# A nanobody interface on a DUF4625 domain

One glutamate stands out on the surface of the DUF4625 domain-containing protein from Bacteroidota: it lies on a strand, and much of CDR2 of the nanobody examined here gathers around it. Nearby, a target loop meets CDR1, and a further stretch of strands meets CDR3. All structures and binding effects described here are computational estimates that only experiment could confirm.

Target sequence: MKSINKPILFVLSFMFILSSCQENAEPNLPSPTIDNLEIGLNNDEIGVIGEDFHLNADILAGELIEQVQIQINPIDEESYDAYWAFELTWEEYKGVRNTNVHKHFDIPEDAVEGVYDFLIIVTDQNGTITEEKRSITIYKEENLPTAP

Starting nanobody: QVQLQESGGGLVQPGGSLRLSCAASGFKFIYRAMSWVRQAPGEGREWVSYISVSGLERQYADSVKGRFTIARDNVKNTLYLLMDSLKSDDTAVYYCARARDNSIGSRNVEDYDVWGQGTQVTVSS

Predicted starting complex, target first:
């Protein structure tokens, strides 16, 4: 469920109802939306070091897309063998209003096992930013659970 | 115990340069995205610059792009703002801030959970 919005004092619906009384007020700029987010092969939220990783998202810009980025960040609660973080930025969607982002990329060979925050971040040309956060787990192949 | 402490502010002439530092303690600095935010006299807080956890993504407000550079030193647990070509409009208190959720590029002050005390930058007119 995509219920994460920035915790802003929200009066937009009130301003819409009162638009004739608020002619000097500038409305909030529309933000992008992210729907149908899939992370990991088969949407399993698992990354395997040195192996293919899947991302799918439907993006609707507020105005027009400036960039789409993902980040994989360590979390405070986890203990890792070494520091590791990862980012990819895609500018190929610049100037598009409505798109499907479907990407595959290898989890880098230098990745470190553990639980991470996975962020997908859409920057709009109007200056607004929308992000979605999920949890992923990165394994070495030898440590993956095996089916009987 | 979590603290951010800024330094390096001062009085400078237009066109001059300053380097601000922000010393972090009491948390895992290398796990956290960081920002600079400024507040001019009589104004609200204005986001200035962001640096990601990895340091590879850096963002700037349009008003400072090309003149300011954000950097981090994960050995010294220190955030920097290198300010060049300073203008009178850059006069403000500059704050170092830690992102609540490592969000990229947030312009809302509510997205930062730890703040420093600020350092005054004054660009003489």
């Amino acid at each position: 469920m995509k219920s994460i919005n920035k915790p802003i004092l929200f009066v937009l619906s009130f301003m819409f109802i009162l638009s004739s009384c608020q002619e000097n007020a500038e409305p909030n700029l529309p933000s992008p939306t992210i729907d149908n987010l899939e992370i990991g092969l088969n949407n399993d939220e698992i990354g395997v070091i040195g192996e293919d990783f899947h991302l799918n998202a439907d993006i609707l810009a507020g105005e027009l897309i400036e960039q789409v980025q993902i980040q994989i960040n360590p979390i405070d609660e986890e203990s890792y063998d070494a520091y590791w973080a990862f980012e990819l930025t895609w500018e190929e969607y610049k100037g598009v209003r409505n798109t499907n982002v479907h990407k595959h990329f290898d989890i880098p060979e230098d990745a470190v096992e553990g639980v991470y925050d996975f962020l997908i971040i859409v920057t709009d040309q109007n200056g607004t930013i929308t992000e979605e956060k999920r949890s992923i787990t990165i394994y070495k192949e030898e440590n993956l659970p095996t089916a009987p | 115990q979590v603290q951010l402490q800024e330094s390096g502010g001062g009085l400078v002439q237009p066109g001059g340069s300053l380097r601000l530092s922000c010393a972090a303690s009491g948390f895992k600095f290398i796990y956290r995205a960081m920002s600079w935010v400024r507040q001019a006299p009589g104004e609200g807080r204005e986001w200035v610059s962001y640096i990601s956890v990895s340091g590879l993504e850096r963002q700037y407000a349009d008003s400072v792009k090309g003149r300011f550079t954000i950097a981090r030193d994960n050995v010294k647990n220190t955030l920097y703002l290198l300010m060049d070509s300073l203008k009178s409009d850059d006069t403000a208190v500059y704050y170092c801030a830690r992102a609540r959720d490592n969000s990229i590029g947030s312009r809302n002050v509510e997205d930062y959970d730890v703040w420093g005390q600020g350092t005054q930058v004054t660009v003489s007119s």

Residues are numbered sequentially along each chain, without an antibody numbering scheme. In the starting model, binder Ser52 and Ser54 hydrogen-bond to that glutamate, Glu87, while binder Ile30, Tyr31 and Arg32 lie against the target loop from Pro74 to Tyr83. Binder Asp101, Ser103 and Ile104 reach target Lys133, Glu131 and Ile121, respectively. Each step makes one mutation in the current lead, the best design up to that point, and is judged against it.

## Contacts with the target's strands

The first step makes I104V in CDR3, and predicted affinity falls. Binder Ile104 rests against target Ile121, a hydrophobic side chain on a strand. Valine keeps the branched shape but is one carbon shorter, so it may fill this space less well. The variant yields no reliable pose, which leaves that explanation tentative. The starting design remains the current lead.

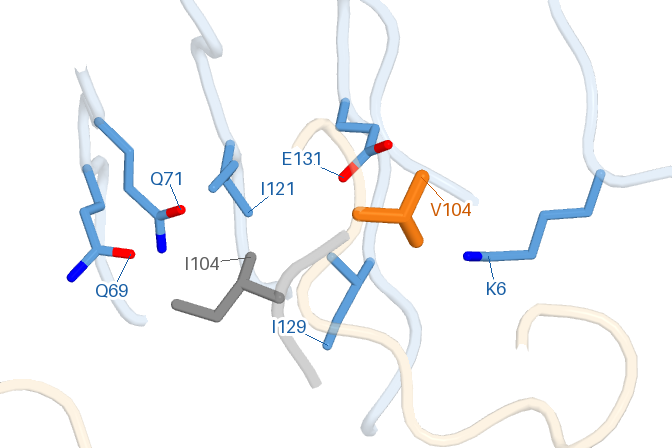
I104V is laid onto the earlier design's pose, with the old side chain in gray, the new one in orange and target residues, including Ile121, Ile129 and Glu131, in blue. Each close-up shows one of several predicted models, with close polar atoms joined by dashes; some don't hold up in repeat predictions, and the text doesn't count them.

Y50W, in CDR2, is predicted to weaken binding. Binder Tyr50 forms a hydrogen bond with target Gln71. Tryptophan lacks the hydroxyl and brings a wider ring system, so a lost bond or crowding could be responsible. The model cannot place this variant with confidence either, and Tyr50 is kept.

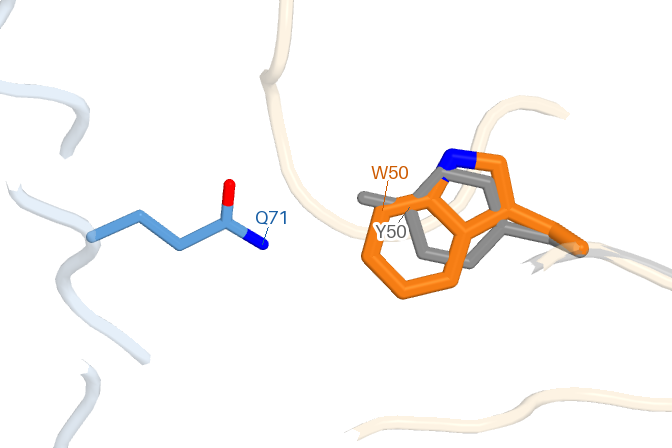
Y50W is superimposed on the earlier design's pose beside target Gln71.

E57T, also in CDR2, brings a large predicted gain. Binder Glu57 touches and hydrogen-bonds to target Gln69 and bonds through its backbone to target Glu87, but it also holds its negative charge close to that of Glu87. Thr57 is neutral and hydrogen-bonds to both Gln69 and Glu87. The nanobody settles into a different position, with its Ser54 now pressed against Glu87. The likely reason for the gain is that a repelling carboxylate has given way to a hydroxyl that the target glutamate can accept as a partner. This variant becomes the current lead.

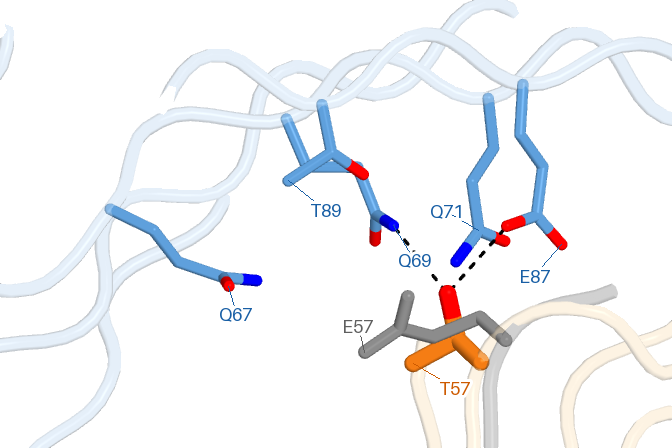
E57T is shown with target Gln67, Gln69, Gln71, Glu87 and Thr89.

## CDR positions at and beside the interface

With N108S in CDR3, predicted affinity is essentially unchanged. Neither asparagine nor serine at this position keeps a lasting contact with the target. The pose moves, but an exchange of small polar residues away from the contact surface appears to matter little. The mutation is not carried forward.

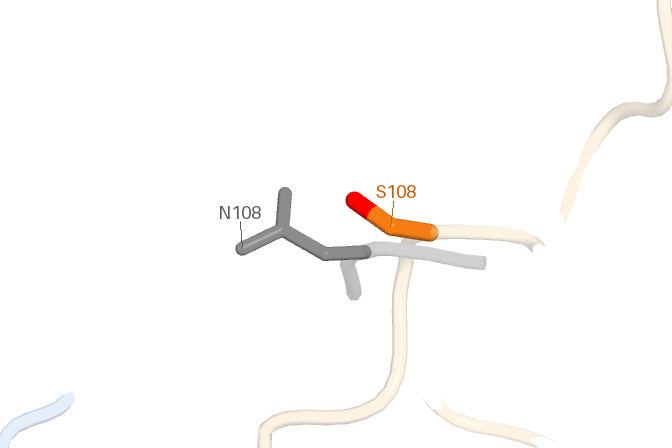
N108S is shown with no target residue close enough to be drawn.

Y31H, in CDR1, makes the nanobody far less likely to bind, by the model. Binder Tyr31 nestles among target Pro74, Ile75, Tyr80 and Tyr83, whose rings and nonpolar surfaces suit a large aromatic side chain. His31 still touches Pro74 and Ile75 and adds a hydrogen bond to Asp76, but it no longer reaches either tyrosine. The pose changes, and binder Arg32 loses its salt bridge with Asp76, while binder Lys28 gains a hydrogen bond to that residue's backbone. The new polar contacts seem a poor exchange for aromatic packing and a charge pair. The current lead retains Tyr31.

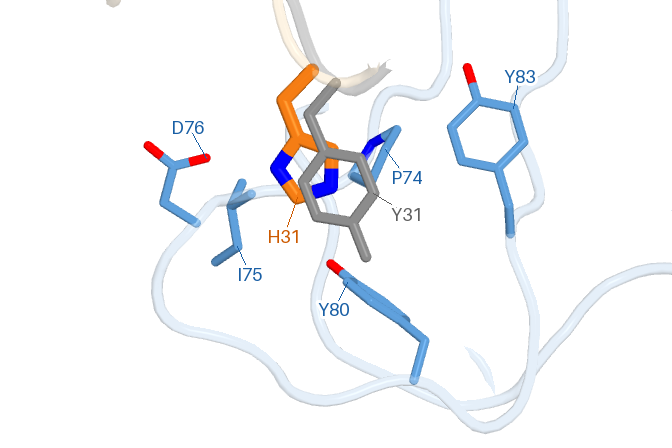
Y31H is shown among target Pro74, Ile75, Asp76, Tyr80 and Tyr83.

The next step makes S54T in CDR2, and predicted affinity rises. Binder Ser54 lies against target Glu87 and hydrogen-bonds to it. Thr54 preserves the bond and now packs against target Ala85 and Phe86, where the loop runs into the strand. As the nanobody repositions, its Thr57 also gains a backbone hydrogen bond to Glu87. Threonine probably suits this site because it keeps a hydroxyl for the carboxylate while offering a methyl group to the neighboring surface. The current lead now carries E57T/S54T.

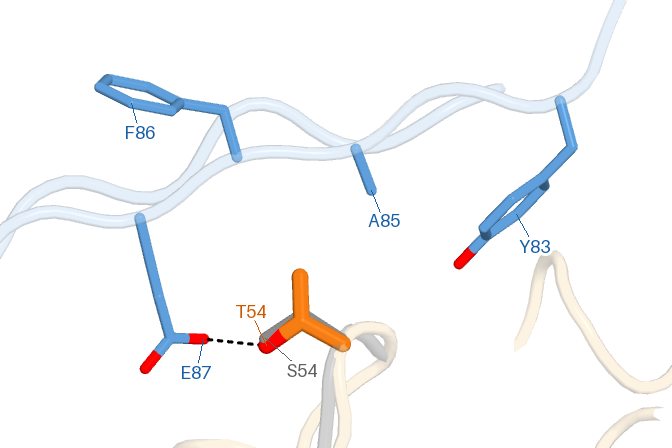
S54T is shown with target Tyr83, Ala85, Phe86 and Glu87.

S106G, in CDR3, is predicted to strengthen binding. Neither Ser106 nor Gly106 has a stable contact with the target, so the contacts do not explain the result. Glycine permits backbone angles that other residues disfavor and might let CDR3 take its bound shape more easily, but this is conjecture. The mutation is kept, making E57T/S54T/S106G the current lead.

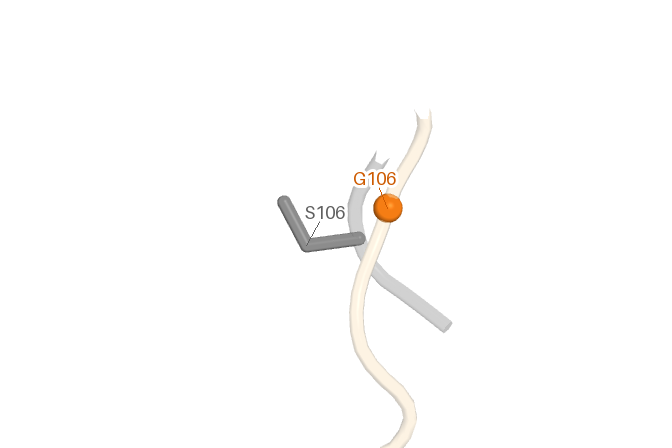
S106G is shown without target residues, as none lies close enough to be drawn.

## CDR1 and the target loop around Asp76

Y31F gives a predicted loss. In the current lead, binder Tyr31 contacts target Pro74, Ile75, Asp76, Tyr80 and Tyr83, and Phe31 touches all the same residues. The differences lie elsewhere: binder Asn102 loses the hydrogen bond it makes in the current lead to the backbone of Pro74, and binder Lys28 gains one to the backbone of Asp76. The ring therefore seems sufficient for packing, while the hydroxyl may help to maintain the polar contacts around it. Tyrosine stays.

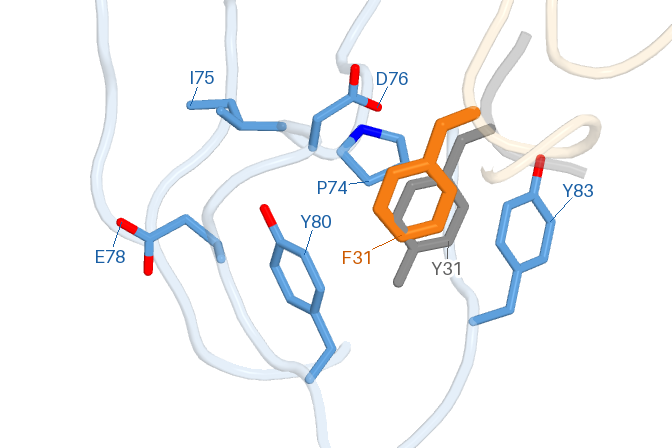
Y31F is shown with target Pro74, Ile75, Asp76, Glu78, Tyr80 and Tyr83.

With Y31R at the same position, predicted affinity falls. Arg31 keeps the packing against target Pro74 and Tyr80 and hydrogen-bonds to the backbones of Ile75, Asp76 and Glu78, but it gives up the tyrosine's packing with Ile75, Asp76 and Tyr83. In CDR3, binder Asp101 loses its backbone hydrogen bond to target Lys133, and Asn102 loses its bond to Pro74. Arginine is a good donor for backbone carbonyls, yet its flexible chain apparently cannot stand in for a broad aromatic ring. The current lead is unchanged.

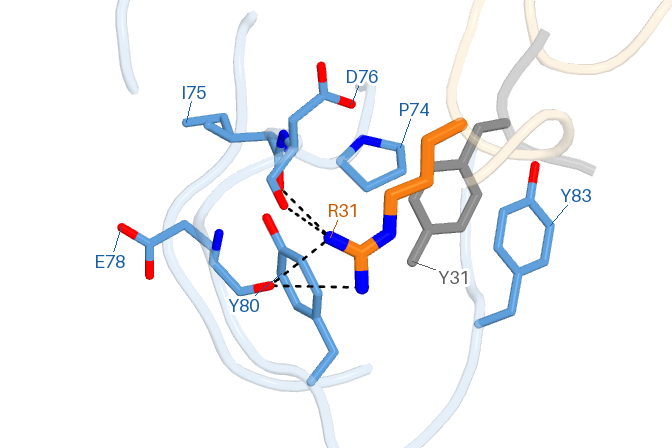
Y31R is shown against target Pro74, Ile75, Asp76, Glu78, Tyr80 and Tyr83.

R32H, one position along, leaves the nanobody about as likely to bind, by the model. The salt bridge from binder Arg32 to target Asp76 becomes a hydrogen bond from His32, which suggests that a compatible polar partner can serve here without a full positive charge. The bond from binder Asn102 to the Pro74 backbone disappears here too, so its absence alone is unlikely to explain the results for Y31F and Y31R. Arg32 remains in the current lead.

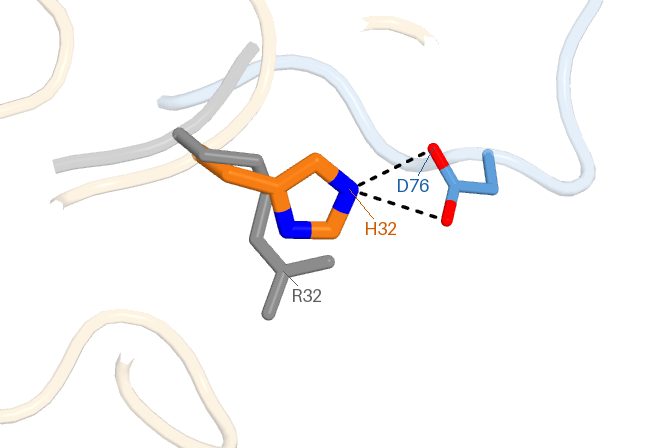
R32H is shown beside target Asp76.

## The surfaces facing CDR3 and CDR1

S103E, in CDR3, produces a large predicted loss. Binder Ser103 only grazes target Glu131 in the current lead. Glu103 brings a second carboxylate close to that residue, and the nanobody's placement changes. Repulsion between the two is the probable cause: a position that makes little contact can still be sensitive to the charge placed on it. Serine is retained.

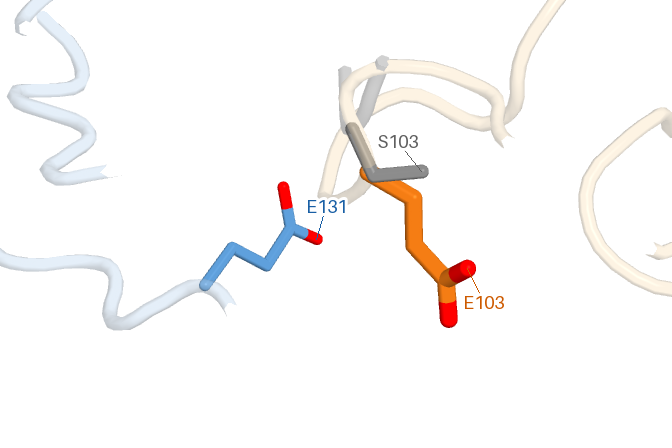
S103E is shown beside target Glu131.

The neighboring mutation I104L is predicted to weaken binding. Both isoleucine and leucine hydrogen-bond through the backbone to target Glu131, but the side-chain contact moves from target Ile121 to Ile129. The two residues are equal in size and differ in where they branch, so hydrophobicity alone seems insufficient. Together with I104V, this suggests that both the length and the shape of isoleucine matter for the fit against Ile121. The current lead keeps Ile104.

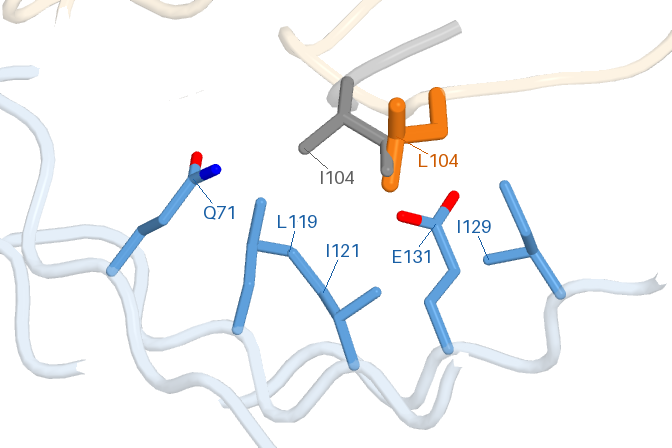
I104L is shown with target Gln71, Leu119, Ile121, Ile129 and Glu131.

With R32E in CDR1, predicted affinity falls sharply. The salt bridge with target Asp76 is replaced by two negative charges in close proximity, the pose is displaced, and binder Asn102 no longer bonds to the Pro74 backbone. Since histidine gives up the same salt bridge and the same Asn102 bond at no evident cost, the added repulsion is the more plausible source of the loss. The mutation is discarded.

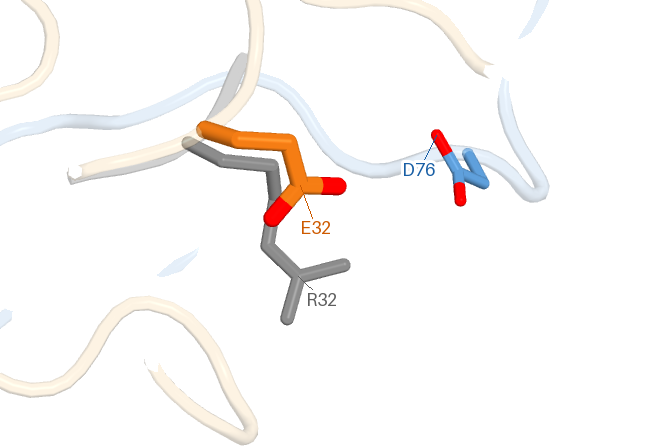
R32E is shown next to target Asp76.

D101Y, in CDR3, makes the nanobody much less likely to bind, by the model. Binder Asp101 forms a salt bridge with target Lys133 in the starting design and a backbone hydrogen bond to it in the current lead. Tyr101 instead engages the target loop, lying against Ile75 and Asp76 and hydrogen-bonding to the backbone from Pro74 to Asp76. Binder Asn102 loses its bond to Pro74 and comes to rest on Lys133. The bulky ring may rearrange this part of CDR3 unfavorably, and removing a negative charge near the lysine may add to the cost. Despite the variant's new contacts, Asp101 stays.

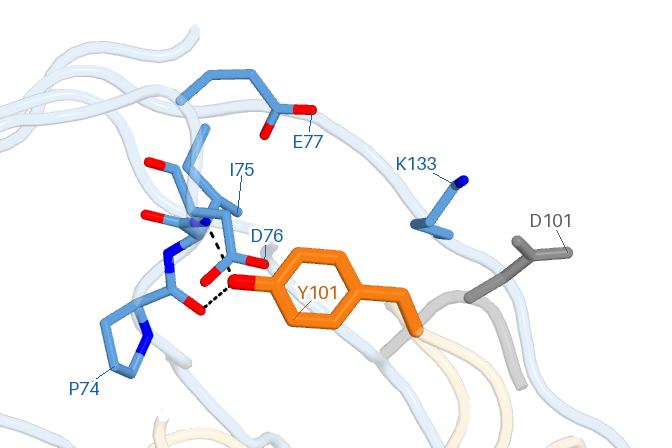
D101Y is shown with target Pro74, Ile75, Asp76, Glu77 and Lys133.

I30G, in CDR1, results in a predicted loss. Binder Ile30 leans on target Tyr83 and also hydrogen-bonds to it through the backbone, whereas Gly30 keeps only the bond. Farther away, the bonds from binder Tyr50 to target Gln71 and from binder Asp101 to target Lys133 are lost, while binder Lys28 gains a bond to the Asp76 backbone and binder Asn102 meets target Asn73. Removing the nonpolar cover from Tyr83 probably contributes, and a more flexible CDR1 may unsettle the wider interface. Ile30 is retained.

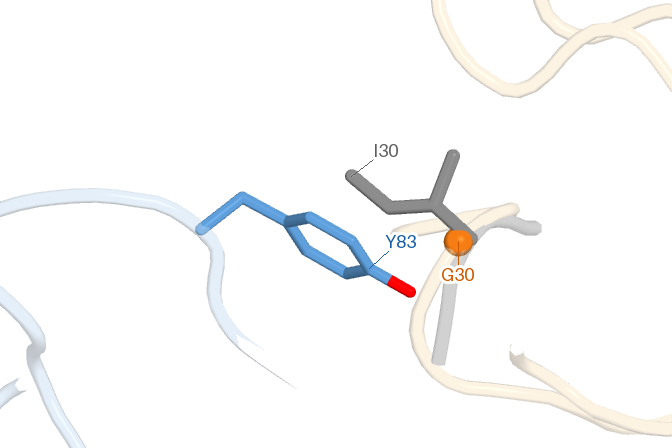
I30G is shown beside target Tyr83.

## The interface as a whole

The best design of the series is E57T/S54T/S106G, which is predicted to bind far more strongly than the starting nanobody.

Final sequence: QVQLQESGGGLVQPGGSLRLSCAASGFKFIYRAMSWVRQAPGEGREWVSYISVTGLTRQYADSVKGRFTIARDNVKNTLYLLMDSLKSDDTAVYYCARARDNSIGGRNVEDYDVWGQGTQVTVSS

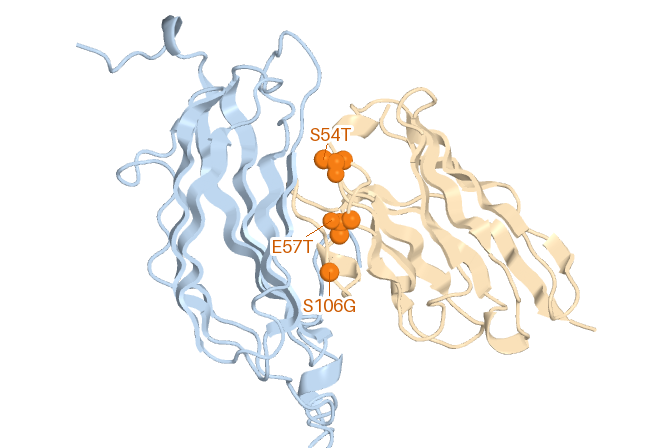
The whole final complex is shown with the target in pale blue, the binder in pale orange and the side chains that differ from the start (E57T/S54T/S106G) as orange spheres.

Around target Glu87, the predictions favor small, neutral side chains bearing hydroxyls. Binder Ser52, Thr54 and Thr57 all hydrogen-bond to this glutamate, with Thr54 also covering Ala85 and Phe86 and Thr57 reaching Gln69. Binder Val53 and Leu56 add packing against target Asn73 and Glu87, although they, like Ser52, are not varied here. At binder position 50, tyrosine, which bonds to target Gln71, is preferred to tryptophan.

Along the target loop, the model favors a hydrophobic side chain at binder position 30 against Tyr83, tyrosine at 31 among Pro74, Ile75, Tyr80 and Tyr83, and arginine or histidine at 32 for Asp76. In CDR3, it favors aspartate over tyrosine at 101 near target Lys133, isoleucine at 104 against target Ile121, and glycine at 106 for reasons the contacts do not reveal. Binder Asn102 links this region to target Pro74 and Asp117.

Above all, the predictions argue against placing an acidic side chain at binder position 32, 57 or 103, where it faces target Asp76, Glu87 or Glu131, respectively. They also disfavor trimming or reshaping the packing residues at 30, 31 and 104, even when the replacement offers new hydrogen bonds.